Editing a nanobody against L-2-amino-thiazoline-4-carboxylic acid hydrolase

The target is a bacterial L-2-amino-thiazoline-4-carboxylic acid hydrolase.

Target sequence: MIKNKSEFKGRHIEDMRNAFEHRALWLYVLYKEAVSAGLSEDFARKAIKKCGNFHGAHKFTHTDDFEIFHKEFVNDNVKDIFQMEDTCTERDLSVDFHYCPLVSAWKKIGASDDEIALLCDIAMDGDRGICEVLGLDFKLGKTIAKGDPICEIRIKQPNKHNTES

Starting nanobody, numbered sequentially along the chain: QLQLQESGPGLVKPSETLSLTCTVSGGSVDDVRYLWGWIRQPPGKGLEWIGHIYAGEFTYYNPSLENRVTISVDTSKNQFSLKLSSVTAADTAVYYCARLRPYDPGEFVLDYRGQGTLVTVSS

The predicted pose of the binder on its target:
Amino acid sequence: MIKNKSEFKGRHIEDMRNAFEHRALWLYVLYKEAVSAGLSEDFARKAIKKCGNFHGAHKFTHTDDFEIFHKEFVNDNVKDIFQMEDTCTERDLSVDFHYCPLVSAWKKIGASDDEIALLCDIAMDGDRGICEVLGLDFKLGKTIAKGDPICEIRIKQPNKHNTES
Amino acid sequence: QLQLQESGPGLVKPSETLSLTCTVSGGSVDDVRYLWGWIRQPPGKGLEWIGHIYAGEFTYYNPSLENRVTISVDTSKNQFSLKLSSVTAADTAVYYCARLRPYDPGEFVLDYRGQGTLVTVSS
């Protein structure tokens, strides 16, 4: 059973959550149209990963300083939107989401629990794409979409290897 | 070892379209860590960025050229191309293909440049 309750964080955050809900509707309807046209879920996964690649290349600072990545990935607005709790060490970022506006939108439009779990994993291809560009390891653990109490994102910066030519 | 090789006609008539191809070896045009672009150097002048393409789909063009320039990728041949329409003598330059990499948000730095090819626009 999916449990996904928001805490009111002010009008600005609610407006941003509504924008995320609109994005979730776009993903759902495009996915459903693709499936009805005979495409697999890989169509949506490739598309969302391309969006993530674009964001990683254009919206992030490219540096070995993992704290800069931490600040860019988990800013104050997204912390409130998703009700995040995060911990960052030298090379490891842990983020727990206590609310997901995407899941909220999919529930409102009547997507099945199986569809919500799949669409959540597809949406994470965006973060996988950011990490691909930045050379970071991404892992998804528990998710609200699967009925867990939180979403778990774990991102690790690999140790640099000496690359003498 | 990355190599970038420009190819195309060295002479183009005014009002026609300049068309160049860059062949990439020792790397892949669909590598999401990099962007692929064109720069030029008119005689006696500095380098001018023309534009670049990311992931075969996302293009950025110099605003002074944007209504005349198209950059595209052919992943099957591991190539990317430049088309510049409605050329004039002012478009005479050495044209270089280039690999760029991201730096700060919205900023890219030149990573590698090809040998260059002279294109002359003349009647």
């Amino acid at each position: 059973m999916i449990k996904n309750k928001s805490e009111f964080k002010g009008r600005h955050i609610e407006d941003m959550r509504n924008a995320f809900e609109h994005r979730a509707l776009w993903l759902y309807v495009l996915y459903k149209e693709a499936v009805s046209a005979g495409l697999s879920e890989d169509f949506a996964r490739k598309a969302i990963k391309k969006c993530g690649n674009f964001h990683g290349a254009h919206k992030f600072t490219h540096t070995d300083d993992f704290e800069i990545f931490h600040k860019e990935f988990v800013n104050d607005n997204v912390k409130d939107i998703f009700q995040m709790e995060d911990t960052c060490t030298e090379r490891d970022l842990s983020v727990d989401f206590h609310y997901c506006p995407l899941v909220s939108a999919w529930k409102k439009i009547g997507a099945s629990d199986d569809e919500i779990a799949l669409l959540c994993d597809i949406a994470m291809d965006g973060d996988r794409g950011i990490c691909e560009v930045l050379g970071l390891d991404f892992k998804l653990g528990k998710t609200i979409a699967k009925g867990d109490p939180i979403c778990e994102i774990r991102i690790k910066q690999p140790n640099k290897h000496n690359t003498e030519s | 070892q990355l190599q970038l090789q420009e190819s195309g006609p060295g002479l183009v008539k005014p009002s026609e379209t300049l068309s160049l191809t860059c062949t990439v070896s020792g790397g892949s045009v669909d590598d999401v860590r990099y962007l692929w672009g064109w720069i030029r150097q008119p005689p006696g002048k500095g380098l001018e960025w023309i534009g670049h393409i990311y992931a075969g789909e996302f293009t950025y063009y110099n605003p002074s050229l944007e209504n005349r320039v198209t950059i595209s990728v052919d992943t099957s041949k591991n190539q990317f191309s430049l088309k510049l329409s409605s050329v004039t003598a002012a478009d005479t330059a050495v044209y270089y293909c280039a690999r760029l990499r991201p730096y700060d948000p919205g900023e890219f730095v030149l990573d590698y440049r090809g040998q260059g090819t002279l294109v002359t626009v003349s009647s």

All structures and shifts in binding described here come from computation, not experiment.

Problem 1. The starting nanobody is the first baseline. In its CDR3 loop, P102 rests against target A57 and H62, while D104 grazes target F60 and T61. What do P102N and D104L do together?

Solution. The pair is predicted to be tolerated, with no clear gain, so the baseline stays. N102 keeps both contacts and adds a hydrogen bond to the backbone of target A57, and L104 brushes only T61. Binder G106 loses its backbone hydrogen bond to target H58, so gains and losses may cancel.

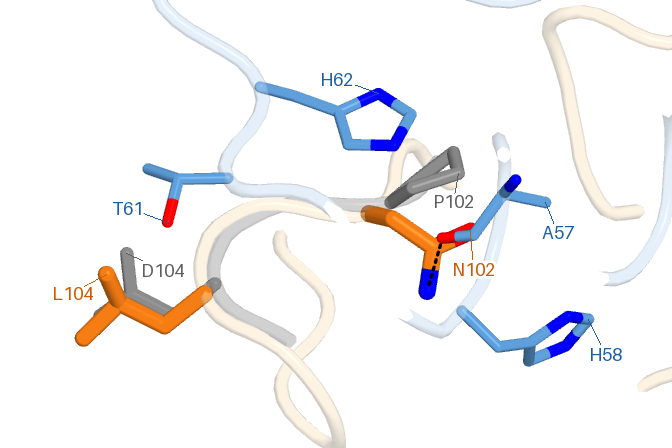
P102N and D104L beside target A57, H58, T61 and H62, with old side chains in gray, new ones in orange and target residues in blue. The close-ups each come from a single predicted structure, whose polar contacts are dashed; a bond that most other predictions lack is treated as absent in the text.

Problem 2. In CDR3, Y103 and G106 form backbone-to-backbone hydrogen bonds with target H62 and H58, respectively. How does a candidate with Y103F and G106R compare?

Solution. Predicted binding is about the same, and neither edit is kept. Both bonds survive, plausibly because they need no particular side chain. R106 also brings a positive charge close to the like charge of target K59, at no evident net cost.

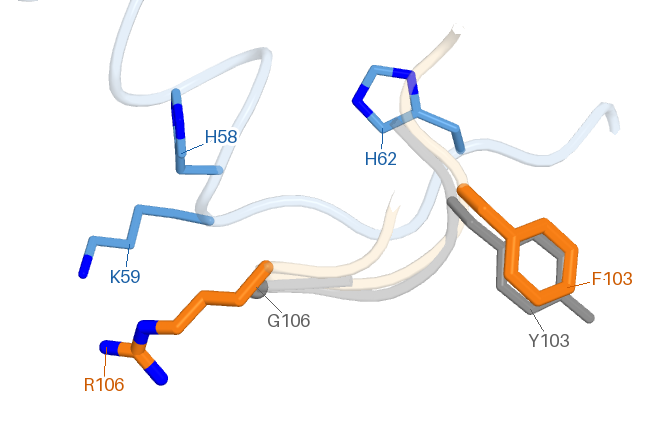
Y103F and G106R with target H58, K59 and H62.

Problem 3. Binder F58, in CDR2, lies against target F54, and binder P105, in CDR3, meets the target loop at K59, F60 and T61. What follows from F58I with P105Q?

Solution. By the model, this candidate is about as likely to bind as the baseline, which stays. I58 still touches target F54, suggesting that an aliphatic group can stand in for the ring. Q105 keeps target K59 and F60, leaves T61 and forms a hydrogen bond with E72.

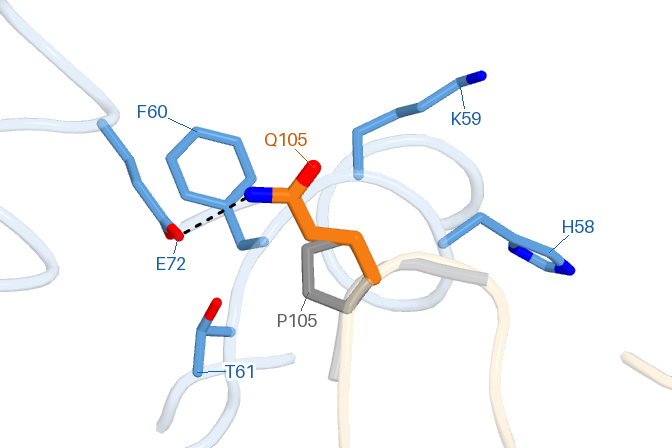
P105Q among target H58, K59, F60, T61 and E72.

Problem 4. Y60 in CDR2 touches target H58, and binder P105 lies along target K59 to T61. How do Y60L and P105E fare?

Solution. The candidate is expected to be a far weaker binder and is dropped. It has no reliable modelled position, so its contacts are unknown. Glutamate at 105 might be repelled by nearby target E72, but the two edits cannot be judged separately.

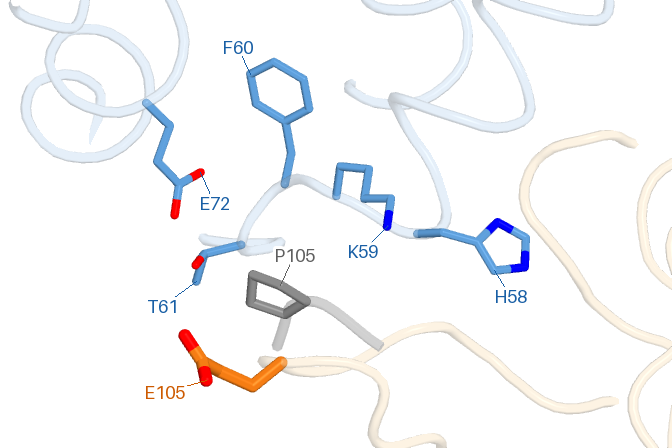
P105E laid onto the baseline's pose, with target H58, K59, F60, T61 and E72.

Problem 5. Binder F58 contacts target F54, while binder P105 contacts target K59, F60 and T61. What happens with F58V and P105Y?

Solution. These edits are predicted to destabilize the complex greatly and are discarded. No dependable arrangement emerges. Valine may be too short to cover target F54, or tyrosine too bulky to fit against the loop.

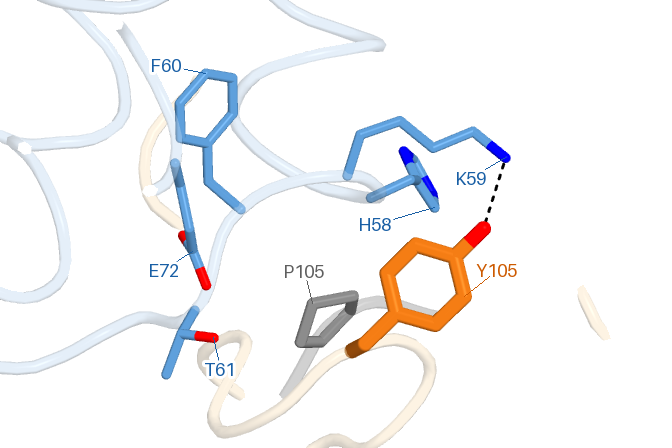
P105Y near target H58, K59, F60, T61 and E72.

Problem 6. Y60 in CDR2 and F108 in CDR3 both lean on target H58. What is the effect of Y60T with F108M?

Solution. The edits are predicted to be tolerated without improving on the baseline, which remains. M108 still meets target H58, whereas T60 makes no lasting contact. Flexible, nonpolar methionine seems an adequate substitute, and the tyrosine's contact appears dispensable.

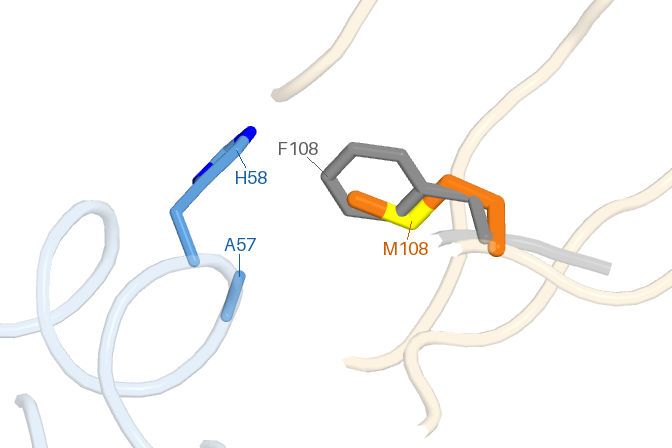
F108M beside target A57 and H58.

Problem 7. Y54 in CDR2 sits against a target helix at N53, A57 and H58, and hydrogen-bonds to the backbone of N53. What does Y54F do alone?

Solution. It is predicted to be damaging and is not kept. The nanobody cannot be placed with confidence. Since phenylalanine lacks only tyrosine's hydroxyl, losing that group's hydrogen bond is the likely cause.

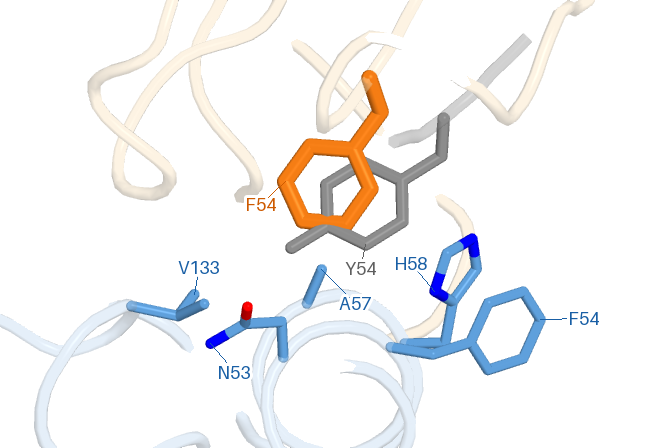
Y54F with target N53, F54, A57, H58 and V133.

Problem 8. V32 in CDR1 nestles against target N53, E132 and V133, and binder P102 against target A57 and H62. How does V32L with P102A compare?

Solution. This candidate is much less likely to bind, by the model, and is set aside with no trustworthy structure. Leucine could crowd the target's helices, or alanine could loosen a loop that proline holds in shape.

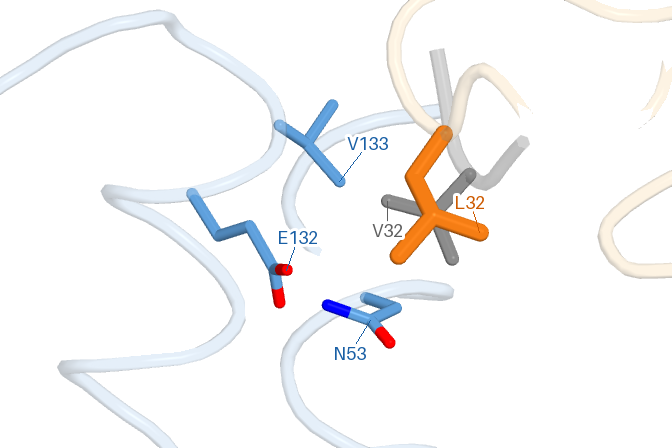
V32L next to target N53, E132 and V133.

Problem 9. Binder F58 touches target F54, and the backbone of binder Y103 bonds to that of target H62. What comes of F58N with Y103F?

Solution. A far weaker binder is expected, so the baseline holds. The new contacts are uncertain. Because Y103F appears harmless in candidate 2, suspicion falls on placing polar asparagine against the target's aromatic ring, although F58N is not tested alone.

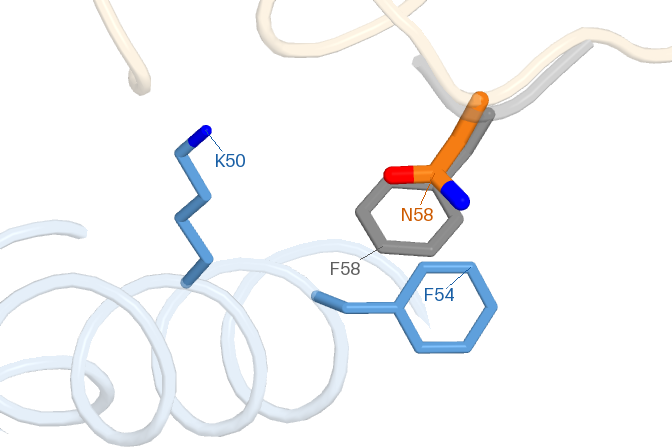
F58N laid onto the baseline's pose, with target K50 and F54.

Problem 10. Within CDR3, P105 meets target K59, F60 and T61, and F108 meets target H58. What do P105L and F108Y do?

Solution. Together they are predicted to be very damaging, and both are dropped. The model settles on no clear complex. Branched leucine may fit the target loop less well than proline or glutamine, or the added hydroxyl at 108 may lack room.

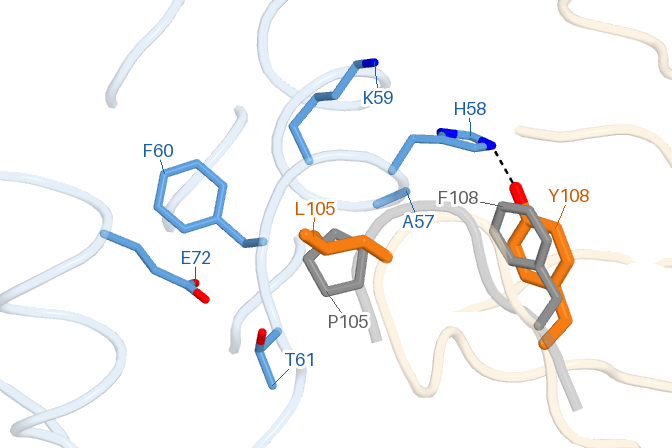
P105L and F108Y with target A57 to T61 and E72.

Problem 11. Binder V32 contacts target N53, V133 and the acidic E132. How does the single edit V32R fare?

Solution. Arginine is predicted to destabilize the complex, so valine stays. There is no reliable structure to show whether it pairs with target E132. The spot probably suits a compact side chain better than a long, charged one.

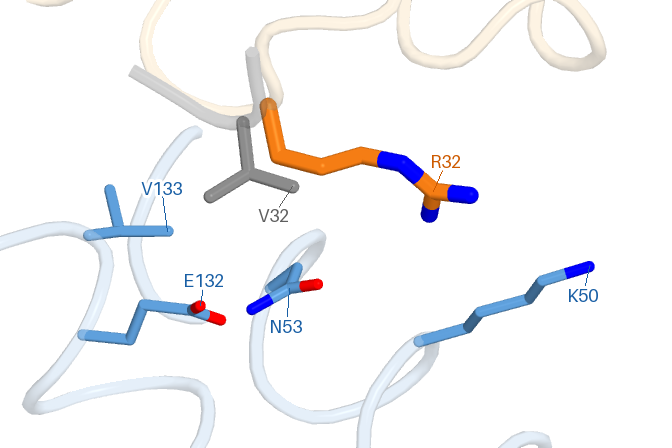
V32R among target K50, N53, E132 and V133.

Problem 12. Binder Y60 touches target H58, and binder P102 touches target A57 and H62. What is the result of Y60H with P102T?

Solution. By the model, binding becomes far less likely, and the candidate is rejected without a convincing placement. As the Y60 contact seems dispensable in candidate 6, threonine may be at fault: it branches close to the backbone and could distort CDR3. A cost from histidine remains possible.

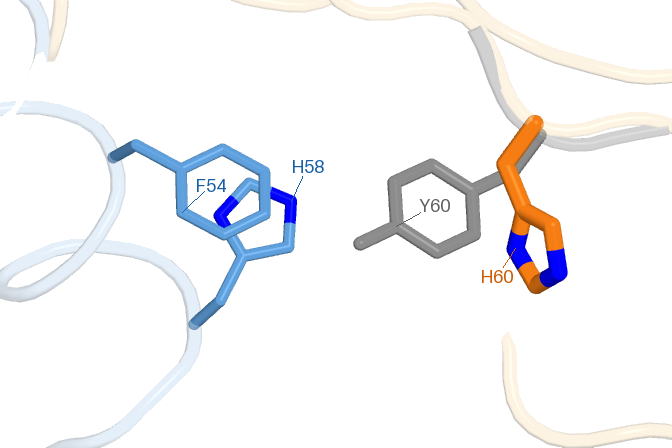
Y60H laid onto the baseline's pose, with target F54 and H58.

Problem 13. Y60E and P102R put charges at the same binder positions, replacing the tyrosine at target H58 and the proline at target A57 and H62. How does this pair compare?

Solution. The candidate is expected to be a weaker binder and is not adopted. Its contacts cannot be assigned. Arginine may be too large for proline's place, though this pair alone cannot show which edit matters.

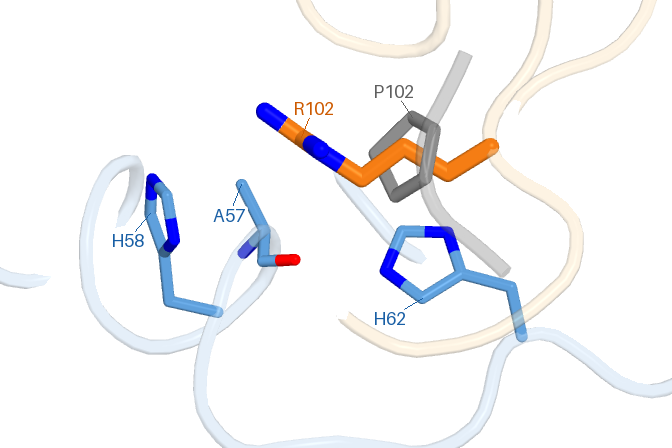
P102R beside target A57, H58 and H62.

Problem 14. Binder Y54 bonds to the backbone of target N53 and lies against N53, A57 and H58, while binder D104 skims target F60 and T61. What happens with Y54H and D104L?

Solution. The pair is predicted to be advantageous and becomes the baseline. H54 touches only target N53 and lacks the hydrogen bond, while L104 still just skims F60 and T61. These contacts do not explain the gain.

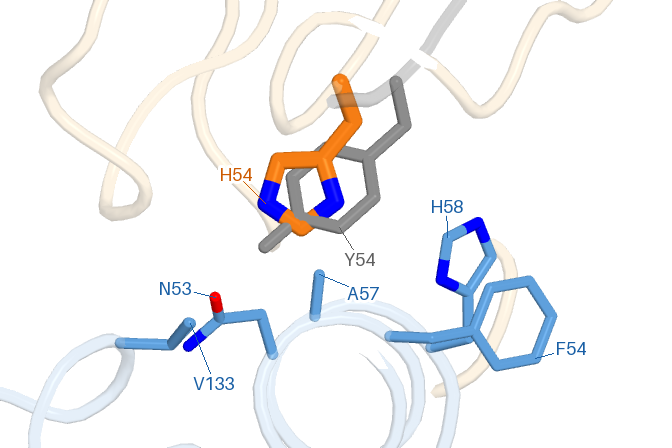
Y54H with target N53, F54, A57, H58 and V133.

Problem 15. Binder H54 now touches only target N53. What does H54Y do, with L104 left in place?

Solution. The edit is predicted to stabilize the complex and is carried forward. Tyrosine regains target A57 and H58 and the bond to the N53 backbone, probably through its longer reach and its hydroxyl. This baseline differs from the start only by D104L, which isolates that edit as favorable in the model, though its light contacts do not reveal why.

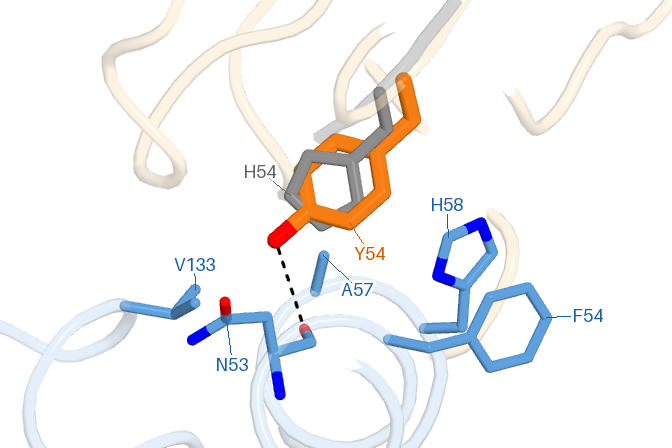
H54Y with target N53, F54, A57, H58 and V133.

Problem 16. Binder P102 rests on target A57 and H62, and binder L104 lightly touches target F60 and T61. How do P102Y and L104W fare?

Solution. They are predicted to be severely damaging, and the baseline is unchanged. No credible bound arrangement is found. Two large rings so close together may crowd the target or reshape CDR3, and either edit could be responsible.

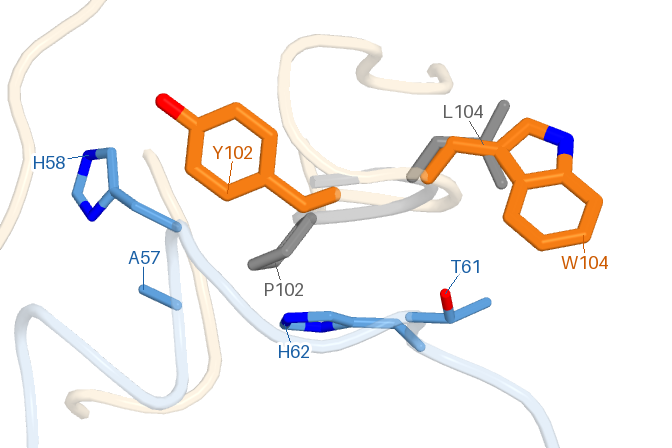
P102Y and L104W near target A57, H58, T61 and H62.

Problem 17. In the current baseline, neither A55 nor Y60 of CDR2 keeps a consistent contact with the target. What follows from A55N with Y60E?

Solution. This candidate is expected to be a stronger binder, and both edits are kept. N55 just reaches target K50 and N53, while E60 has no steady partner. The polar amide or the added negative charge might suit this lysine-bearing surface, but the contacts are too slight to explain the gain or credit either edit.

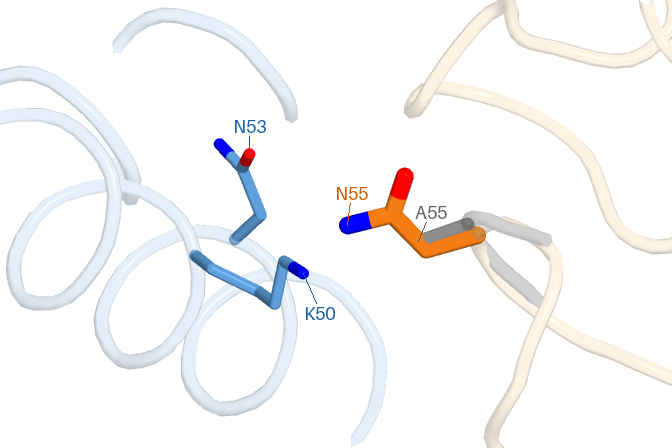
A55N beside target K50 and N53.

Candidate 17 is the best design overall. It carries A55N, Y60E and D104L, has a confidently modelled interface, and is predicted to be a far stronger binder than the start.

Final sequence: QLQLQESGPGLVKPSETLSLTCTVSGGSVDDVRYLWGWIRQPPGKGLEWIGHIYNGEFTEYNPSLENRVTISVDTSKNQFSLKLSSVTAADTAVYYCARLRPYLPGEFVLDYRGQGTLVTVSS

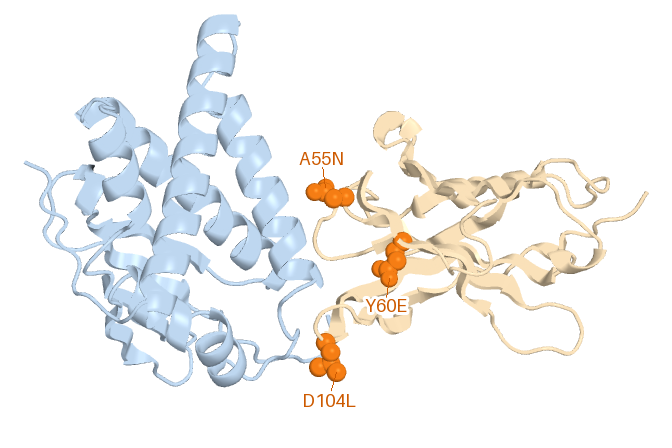
The whole final complex, with the target in pale blue, the binder in pale orange and the side chains that differ from the start as orange spheres.

Against the target's helices, the predictions favor a compact valine at binder position 32, meeting target N53, E132 and V133. They favor tyrosine at 54, which bonds to the backbone of target N53 and lies across N53, F54, A57 and H58. Binder E57, never varied, forms a salt bridge with target K50, and position 58 appears to need a sizeable nonpolar side chain against target F54.

In CDR3, the predictions favor keeping P102 against target A57 and H62 and P105 along K59 to T61, although asparagine and glutamine, respectively, are tolerated in paired edits. Binder positions 103 and 106 hold target H62 and H58 through their backbones, and phenylalanine or methionine at 108 covers H58. At the rim, leucine is preferred to aspartate at 104, and N55 with E60 is favored as a pair.

The predictions argue against arginine at binder position 32 and against phenylalanine or histidine at 54. Less certainly, since the evidence comes from paired edits, they also discourage small or polar residues at 58, bulky ones at 102, and glutamate, leucine or tyrosine at 105.